Mutations in a minibinder against a general stress protein domain

The target was the general stress protein FMN-binding split barrel domain-containing protein from Pseudomonadota.

Target sequence: MSNEADIRHRFWTELSQSPFVMIGLQGSHEHSLPMTAQLDPGANHCFWFYTTKDNRLAPGGAAMAQFAGKGHYLFACIDGTLVPETDPAVIDRYWTHEVAAWYPGGRQDPNLLMLRFDLGHAEIWRADMSLGGVFKQMFGGDVRDEMRGKHVEVSL

Starting binder sequence: MTEEEKKYAEKMEKSFDYFHDNAGRSIEPNGGFKFDPDLTEEEKELLRSFIYYFDFFFKDYLRS

Folding the sequences together gives this model.
Amino acid sequence: MSNEADIRHRFWTELSQSPFVMIGLQGSHEHSLPMTAQLDPGANHCFWFYTTKDNRLAPGGAAMAQFAGKGHYLFACIDGTLVPETDPAVIDRYWTHEVAAWYPGGRQDPNLLMLRFDLGHAEIWRADMSLGGVFKQMFGGDVRDEMRGKHVEVSL
Amino acid sequence: MTEEEKKYAEKMEKSFDYFHDNAGRSIEPNGGFKFDPDLTEEEKELLRSFIYYFDFFFKDYLRS
């Protein structure tokens, strides 16, 4: 089993257990936004977000998603593309009571925008210490360089 | 590491922990947080701050 295959498996496993990502358009000067990723167990090249047409992600295009696993020992930066998802079957697939609460017009709400994030290249870091330890190392000079040099680049 | 840096790192850790413990029920379609009415003002501030600590950690530390 290659190191890359193991890391890809861990990424999707961690994401499925805590599917919250920070995402922003490339070139934006604004901070990334927390979004809840909707996952298909059979799909490992994309995930979706329910959002609104006035969200600053609505233009779509080149984007970056950032993920910190719940255990805080896997971190990922994922370059990819945001595109509108217009297939009613996909919009319906992840529709829950919790999702519906945000859309008074239901699946036909005029403000509903579903975006698909098509994942591309990713950088994945694994920490072998607690999150507190990682953050303390951030300010330790040479320790910061060590953490940044310990990532794997993969295609997702 | 200065005392200011230690305090900043502690706040970052609290915000990440709080996000993972609470944000799954709180993320709005516009990328904001719907706060549980039981949260203290300190807890709400941690969630608001998380966005900036997260950007700093990834963009200014890991990828820089």
């Amino acid at each position: 089993m290659s190191n890359e295959a193991d890391i890809r498996h861990r990424f999707w496993t961690e994401l499925s257990q805590s599917p919250f990502v920070m995402i922003g358009l490339q070139g934006s000067h604004e901070h990334s936004l927390p979004m809840t990723a909707q996952l298909d167990p059979g799909a490992n090249h994309c995930f979706w977000f329910y959002t609104t047409k006035d969200n600053r992600l609505a233009p779509g295009g080149a984007a970056m998603a950032q993920f910190a696993g719940k255990g805080h020992y896997l971190f990922a930066c994922i370059d990819g593309t945001l595109v509108p998802e217009t297939d009613p079957a996909v919009i319906d697939r992840y529709w829950t009571h919790e999702v519906a609460a945000w859309y008074p017009g239901g699946r036909q709400d005029p403000n509903l925008l579903m975006l698909r994030f098509d994942l591309g290249h990713a950088e994945i870091w694994r920490a072998d210490m607690s999150l507190g330890g990682v953050f303390k190392q951030m300010f330790g000079g040479d320790v910061r360089d060590e953490m940044r040099g310990k990532h794997v680049e993969v295609s997702l | 590491m200065t005392e200011e840096e230690k305090k900043y790192a502690e706040k970052m850790e609290k915000s990440f922990d709080y996000f993972h413990d609470n944000a799954g029920r709180s993320i709005e379609p516009n990328g904001g947080f719907k706060f549980d009415p039981d949260l203290t003002e300190e807890e709400k501030e941690l969630l608001r701050s998380f966005i900036y600590y997260f950007d700093f950690f990834f963009k200014d530390y890991l990828r820089s």

All structures and binding outcomes here were computed, not measured.

The first mutant changed phenylalanine 57 to leucine and leucine 62 to isoleucine in the binder's second helix. Phe57 had lain against the target's Phe75, Val134, Phe135 and Met138, and Leu62 against its Phe75, Trp125 and Met147. With both mutations, affinity was predicted to hold about steady, and the starting design remained the baseline. Leu57 kept only target Phe75 and Met138, while Ile62 just grazed Gln66. The contacts did not explain why this thinner packing cost so little.

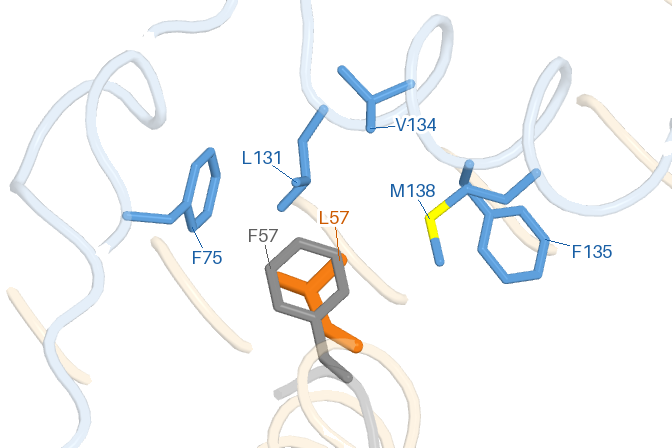
Phenylalanine 57 to leucine near target Phe75, Phe135 and Met138, with the old side chain gray, the new one orange and target residues blue. Each close-up shows one of several predicted models, with close polar atoms joined by dashes; only those that persist from model to model count as bonds in the text.

In the same helix, isoleucine 51 to proline was paired with phenylalanine 54 to tryptophan. Ile51 had touched target Met22 and His31, and Phe54 had covered Met22, Gln66, Phe67 and Ala68 on the target's strands. For this mutant, predicted affinity rose sharply, and it became the baseline. Both new residues kept those partners, and Trp54 added a hydrogen bond to target Gln66. An indole offers a broad face and an NH donor, which probably suited this partly polar patch, although the proline may have contributed.

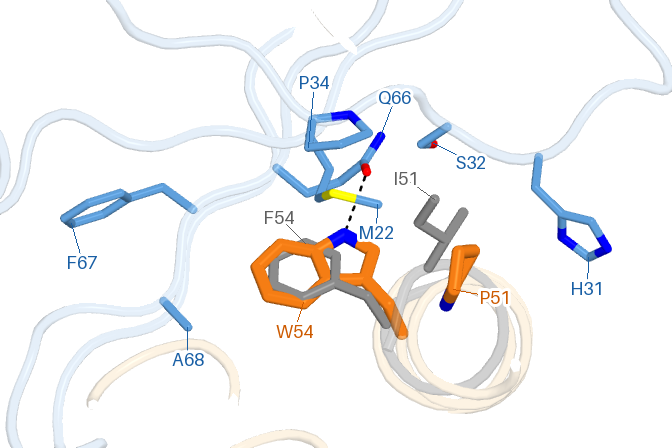
Isoleucine 51 to proline and phenylalanine 54 to tryptophan, with target Met22, His31 and Gln66.

The next mutant combined glutamate 13 to leucine, in the first helix, with tryptophan 54 to phenylalanine. Glu13 had rested on target Leu131 and Phe135, while Trp54 held the bond to Gln66. The predicted effect on binding was strongly unfavorable. Leu13 kept its neighbors and added target His72, but Phe54 could not bond to Gln66, and the binder's His20 lost its bond to His72. This supported a role for the indole without excluding a cost from Leu13.

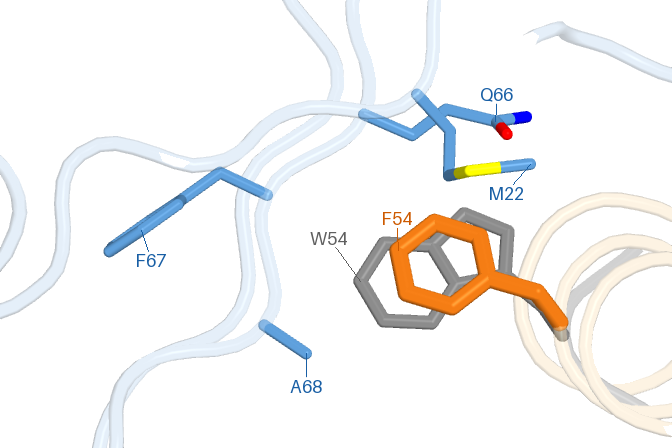
Tryptophan 54 to phenylalanine beside target Met22, Gln66, Phe67 and Ala68.

Tryptophan 54 to glutamine came with lysine 59 to histidine. Trp54 had spanned the target's Met22 and Gln66 to Ala68, and Lys59 had bonded to its Ser32 and touched Met64. Computed affinity worsened greatly. Both new residues hydrogen-bonded to target Gln66, but Gln54 no longer reached Phe67 or Ala68, and His59 lost the lysine's partners. A bond to Gln66 apparently could not make up for the lost contacts.

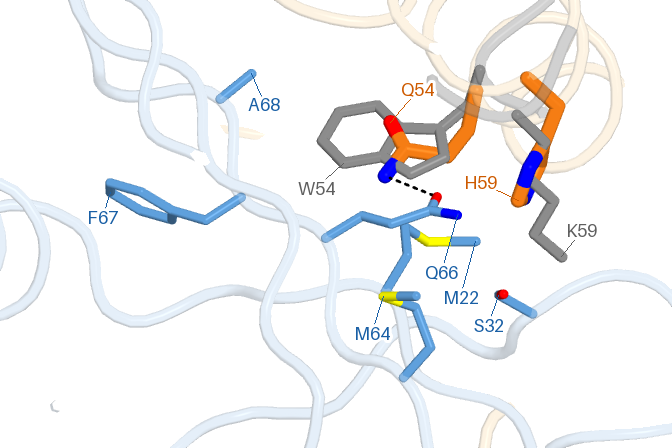
Tryptophan 54 to glutamine and lysine 59 to histidine, with target Ser32, Met64 and Gln66.

Phenylalanine 16 to arginine and phenylalanine 50 to tyrosine altered both binder helices. Phe16 had sat against target Leu131 and Phe135, and Phe50 against Met22. The model estimated that the pair greatly diminished binding. It could not place the mutant reliably, so there were no new contacts to interpret. Putting a charge against a hydrophobic patch was a plausible cause, though the tyrosine could not be cleared.

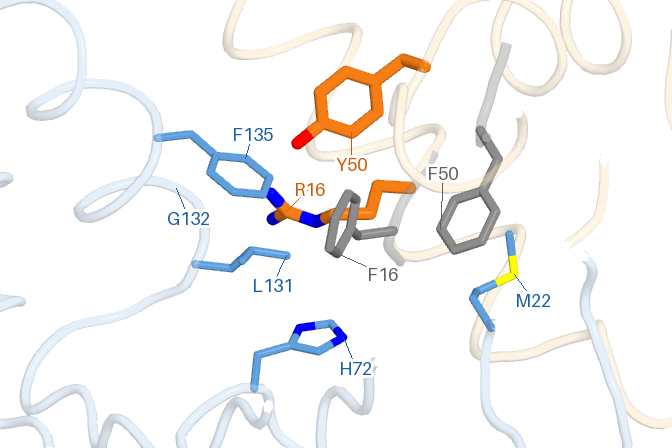
Phenylalanine 16 to arginine and phenylalanine 50 to tyrosine, laid onto the baseline pose near target Met22, Leu131 and Phe135.

Glycine 24 to leucine, in the first helix, accompanied phenylalanine 58 to tyrosine in the second. Gly24 had only brushed target Phe20, whereas Phe58 had nestled among the target's Gln66, Phe67, Ala68, Phe75 and Cys77. Of the two designs, the baseline was predicted to bind far better. Leu24 found no lasting partner, and Tyr58 kept most of the packing while bonding to the backbone of target Phe67 and Ala68. The contacts did not explain the loss, though burying a hydroxyl may have cost more than those bonds returned.

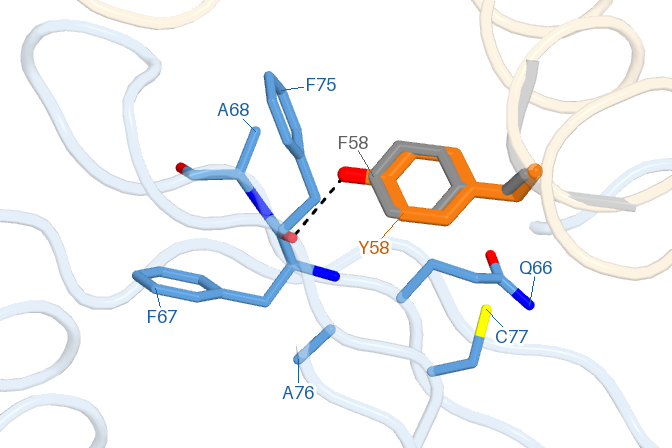
Phenylalanine 58 to tyrosine among target Gln66, Phe67, Ala68, Phe75 and Cys77.

Tyrosine 52 to phenylalanine and aspartate 55 to serine changed second-helix residues that leaned on the target's loop residue His31, with Asp55 also hydrogen-bonding to it. With these mutations, affinity was expected to fall. Phe52 still met His31, but Ser55 scarcely reached it and made no bond. Losing the carboxylate seemed the likelier cause, though it was not tested alone.

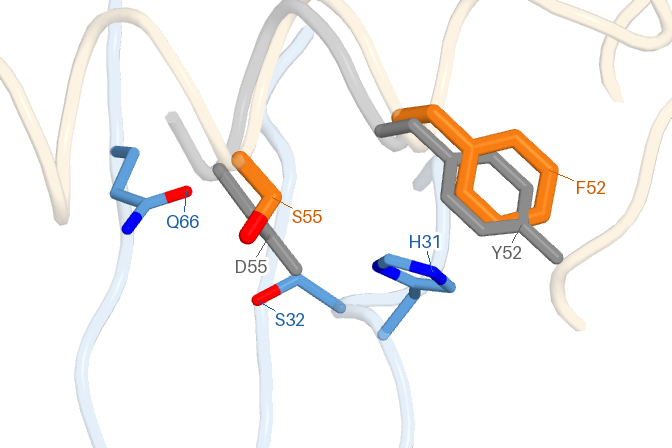
Tyrosine 52 to phenylalanine and aspartate 55 to serine beside target His31 and Ser32.

Another mutant carried phenylalanine 16 to tyrosine and phenylalanine 56 to alanine. Both rings had faced one target helix, Phe16 at Leu131 and Phe135, and Phe56 at Met138 and Phe139. Relative to the baseline, predicted affinity fell steeply. Tyr16 left target Phe135 for Ala68, His72 and a bond to the Gly69 backbone, while the binder's His20 lost hold of His72. Ala56 retained only a glancing contact with target Met138. Poorer coverage of the hydrophobic helix probably contributed.

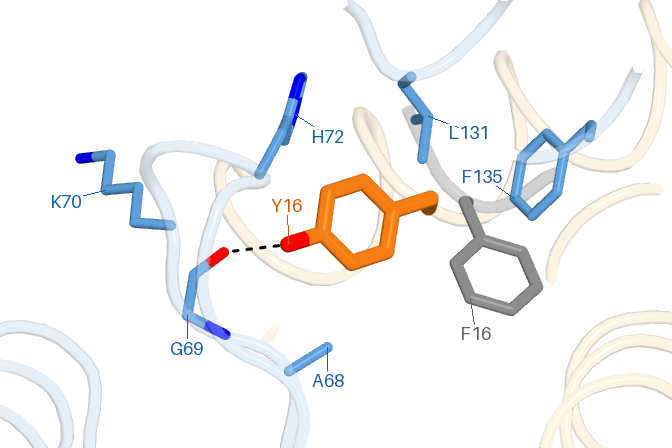
Phenylalanine 16 to tyrosine near target Gly69, His72, Leu131 and Phe135.

Proline 51 to leucine was tried with arginine 63 to glutamine. Pro51 had touched target Met22 and His31, while Arg63, near the binder's end, had lain on target Met64 and Cys77 and formed salt bridges with Asp79 and Glu123. The modelled verdict on binding was unfavorable. Leu51 kept only target His31, and Gln63 only a hydrogen bond to Glu123. A neutral amide likely served this acidic pair less well, although lost packing at Met22 may also have mattered.

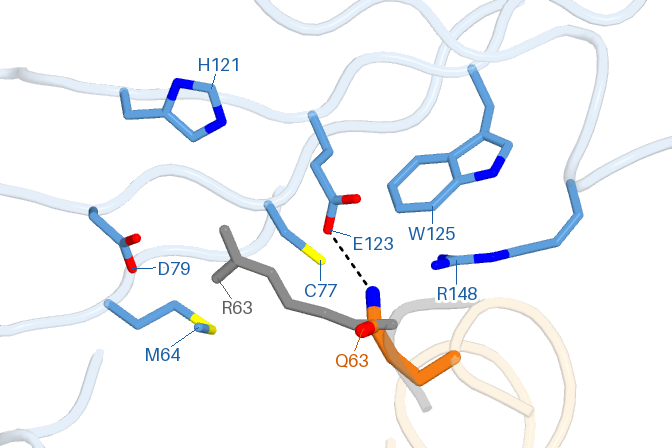
Arginine 63 to glutamine near target Met64, Cys77, Asp79 and Glu123.

In the binder's connecting loop, glycine 31 to leucine joined glycine 32 to serine. Gly31 had skimmed target Leu33, Pro34 and Met35, and Gly32 had made a backbone-to-backbone hydrogen bond with Pro34. Predicted affinity worsened markedly. Both replacements only grazed Pro34, the bond disappeared, and the binder's Ile27 also lost that proline. The loop may have needed backbone angles that glycine adopts most easily.

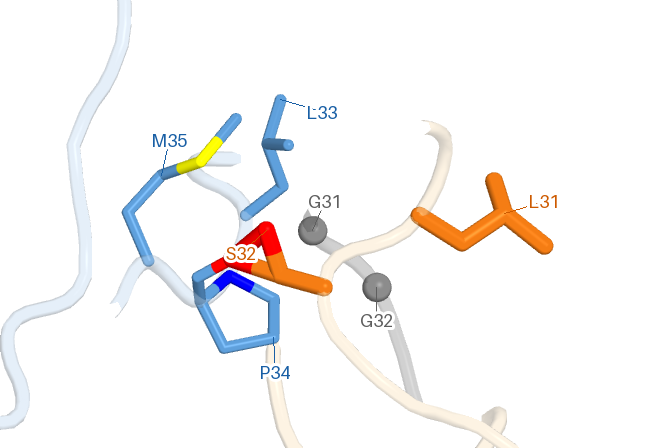
Glycine 31 to leucine and glycine 32 to serine beside target Leu33, Pro34 and Met35.

Phenylalanine 19 to threonine, in the first helix, was combined with phenylalanine 56 to tyrosine. Phe19 had met target Phe20, and Phe56 the target's Met138 and Phe139. The model estimated much weaker binding and gave no trustworthy arrangement of the complex. Each mutation brought a hydroxyl to a nonpolar contact and threonine also removed a ring, so either could have been responsible.

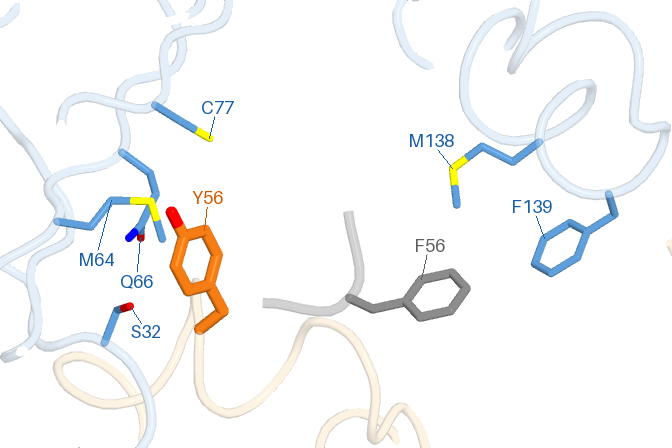
Phenylalanine 56 to tyrosine, laid onto the baseline pose with target Met138 and Phe139.

Alanine 23 to arginine was paired with lysine 59 to histidine. Ala23, in the first helix, had sat against target Phe20, and Lys59 had engaged target Ser32 and Met64. Between mutant and baseline, the better predicted binder was the baseline by a wide margin. The mutant's position on the target was uncertain. Arginine may have been too bulky for the alanine's space, but His59 had appeared in an earlier poor mutant and remained suspect.

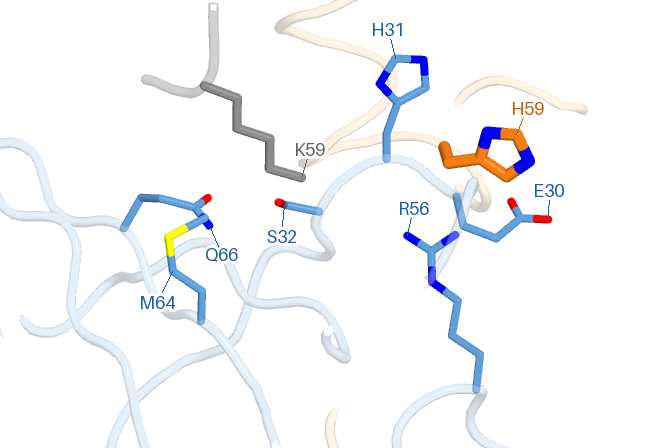
Lysine 59 to histidine, laid onto the baseline pose near target Ser32, Met64 and Gln66.

Glutamate 5 to glutamine, in the first helix, came with glutamate 28 to alanine in the loop. Glu5 had touched target Phe139, and Glu28 target Trp102. With both mutations, affinity was predicted to rise, and this mutant became the baseline. The new residues kept the same partners, while the binder's Pro29, Asn30 and Lys34 gained contacts with target Glu98, Tyr103 and Trp102, respectively. Removing negative charge near Glu98 may have let the loop settle closer, but neither mutation was tested alone.

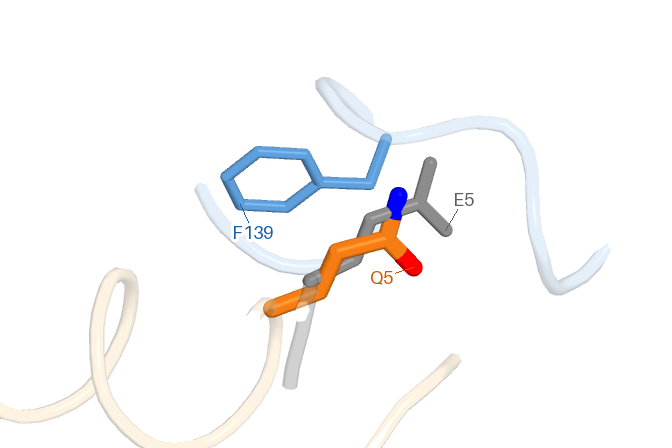
Glutamate 5 to glutamine beside target Phe139.

Phenylalanine 16 to leucine and phenylalanine 58 to serine followed. Phe16 had contacted target Leu131 and Phe135, and Phe58 the target's Gln66, Phe67, Phe75 and Cys77. For this mutant, computed affinity fell far below the baseline. Leu16 traded target Phe135 for Ala68. Ser58 reached only Gln66 and bonded to it, while the binder's Trp54 lost its own bond there. The smaller side chains probably left hydrophobic space unfilled.

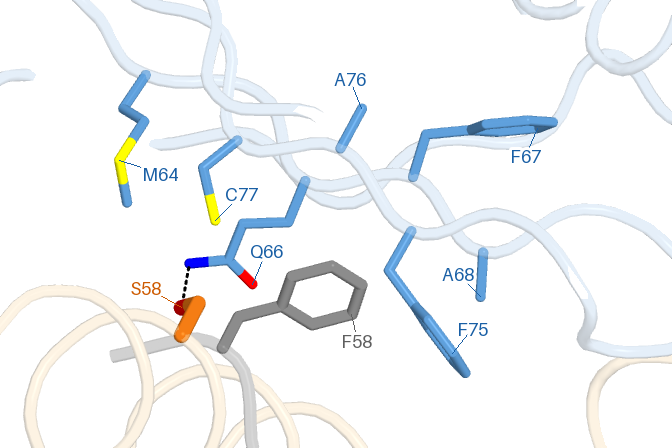
Phenylalanine 58 to serine among target Gln66, Phe67, Phe75 and Cys77.

Histidine 20 to glutamate, in the first helix, was joined by aspartate 60 to tyrosine in the second. His20 had touched target Lys70 and bonded to His72 and the Ala68 backbone, whereas Asp60 had no consistent partner. The predicted verdict on binding was favorable, and both mutations entered the baseline. Glu20 lay against target Lys70 and His72 and bonded to the Gly71 backbone. Negative charge may have suited that loop, though no salt bridge appeared. Tyr60 made no stable contact, but an indirect contribution remained possible.

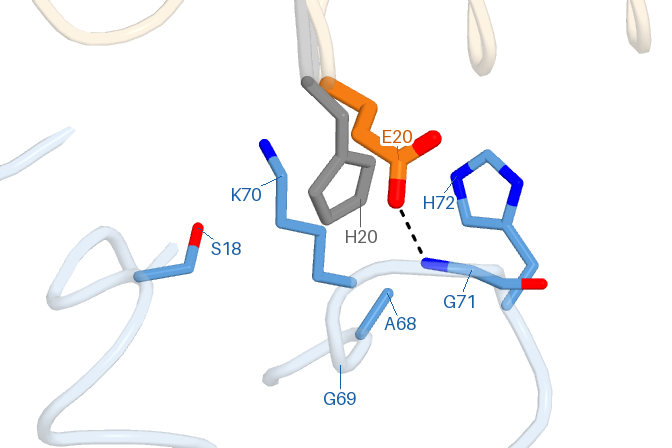
Histidine 20 to glutamate near target Ala68, Lys70, Gly71 and His72.

Phenylalanine 16 to tyrosine was then combined with tryptophan 54 to phenylalanine. Phe16 had still rested on target Leu131 and Phe135, and Trp54 on the strand patch around Gln66. Modelled affinity worsened greatly, and the baseline stood. Tyr16 kept its partners this time, but Phe54 lost target Phe67 and the bond to Gln66. That again suggested a preference for tryptophan, with the tyrosine's share unresolved.

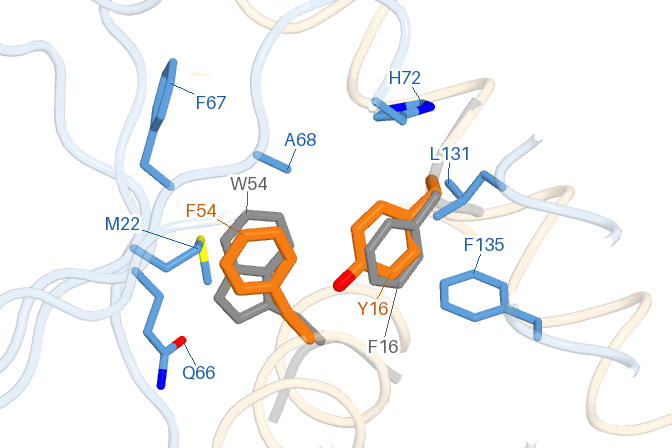
Phenylalanine 16 to tyrosine and tryptophan 54 to phenylalanine, with target Gln66, Phe67, Leu131 and Phe135.

The best design overall carried Gln5, Glu20, Ala28, Pro51, Trp54 and Tyr60. It was predicted to bind far better than the start, with a confidently modelled interface.

Final binder sequence: MTEEQKKYAEKMEKSFDYFEDNAGRSIAPNGGFKFDPDLTEEEKELLRSFPYYWDFFFKYYLRS

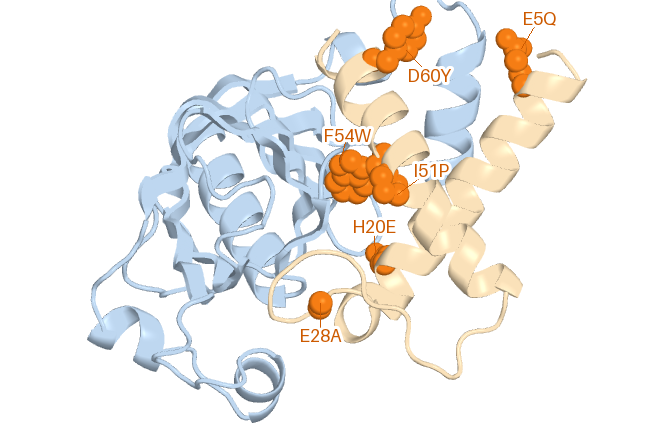
The final complex, with the target pale blue, the binder pale orange and side chains that differ from the start as orange spheres.

Because mutations came in pairs, preferences at single positions remained inferences. The predictions most consistently favored tryptophan at binder position 54, covering the target's strands and bonding to Gln66, in a helix that also carried Pro51. They favored phenylalanine at 58 on those strands, at 16 and 56 against the target's hydrophobic helix, and at 19, with a small Ala23, against target Phe20. Around this core they favored Asp55 and Lys59 near target His31 and Ser32, Arg63 at target Asp79 and Glu123, Glu20 near target Lys70, uncharged residues at 5 and 28, and glycines at 31 and 32. Binder positions 57 and 62 tolerated the hydrophobic substitutes tried. The predictions argued against shrinking the core rings at 16, 19, 54, 56 and 58, giving them hydroxyls or charge, or enlarging the loop glycines, and a new hydrogen bond was no reliable substitute for lost packing.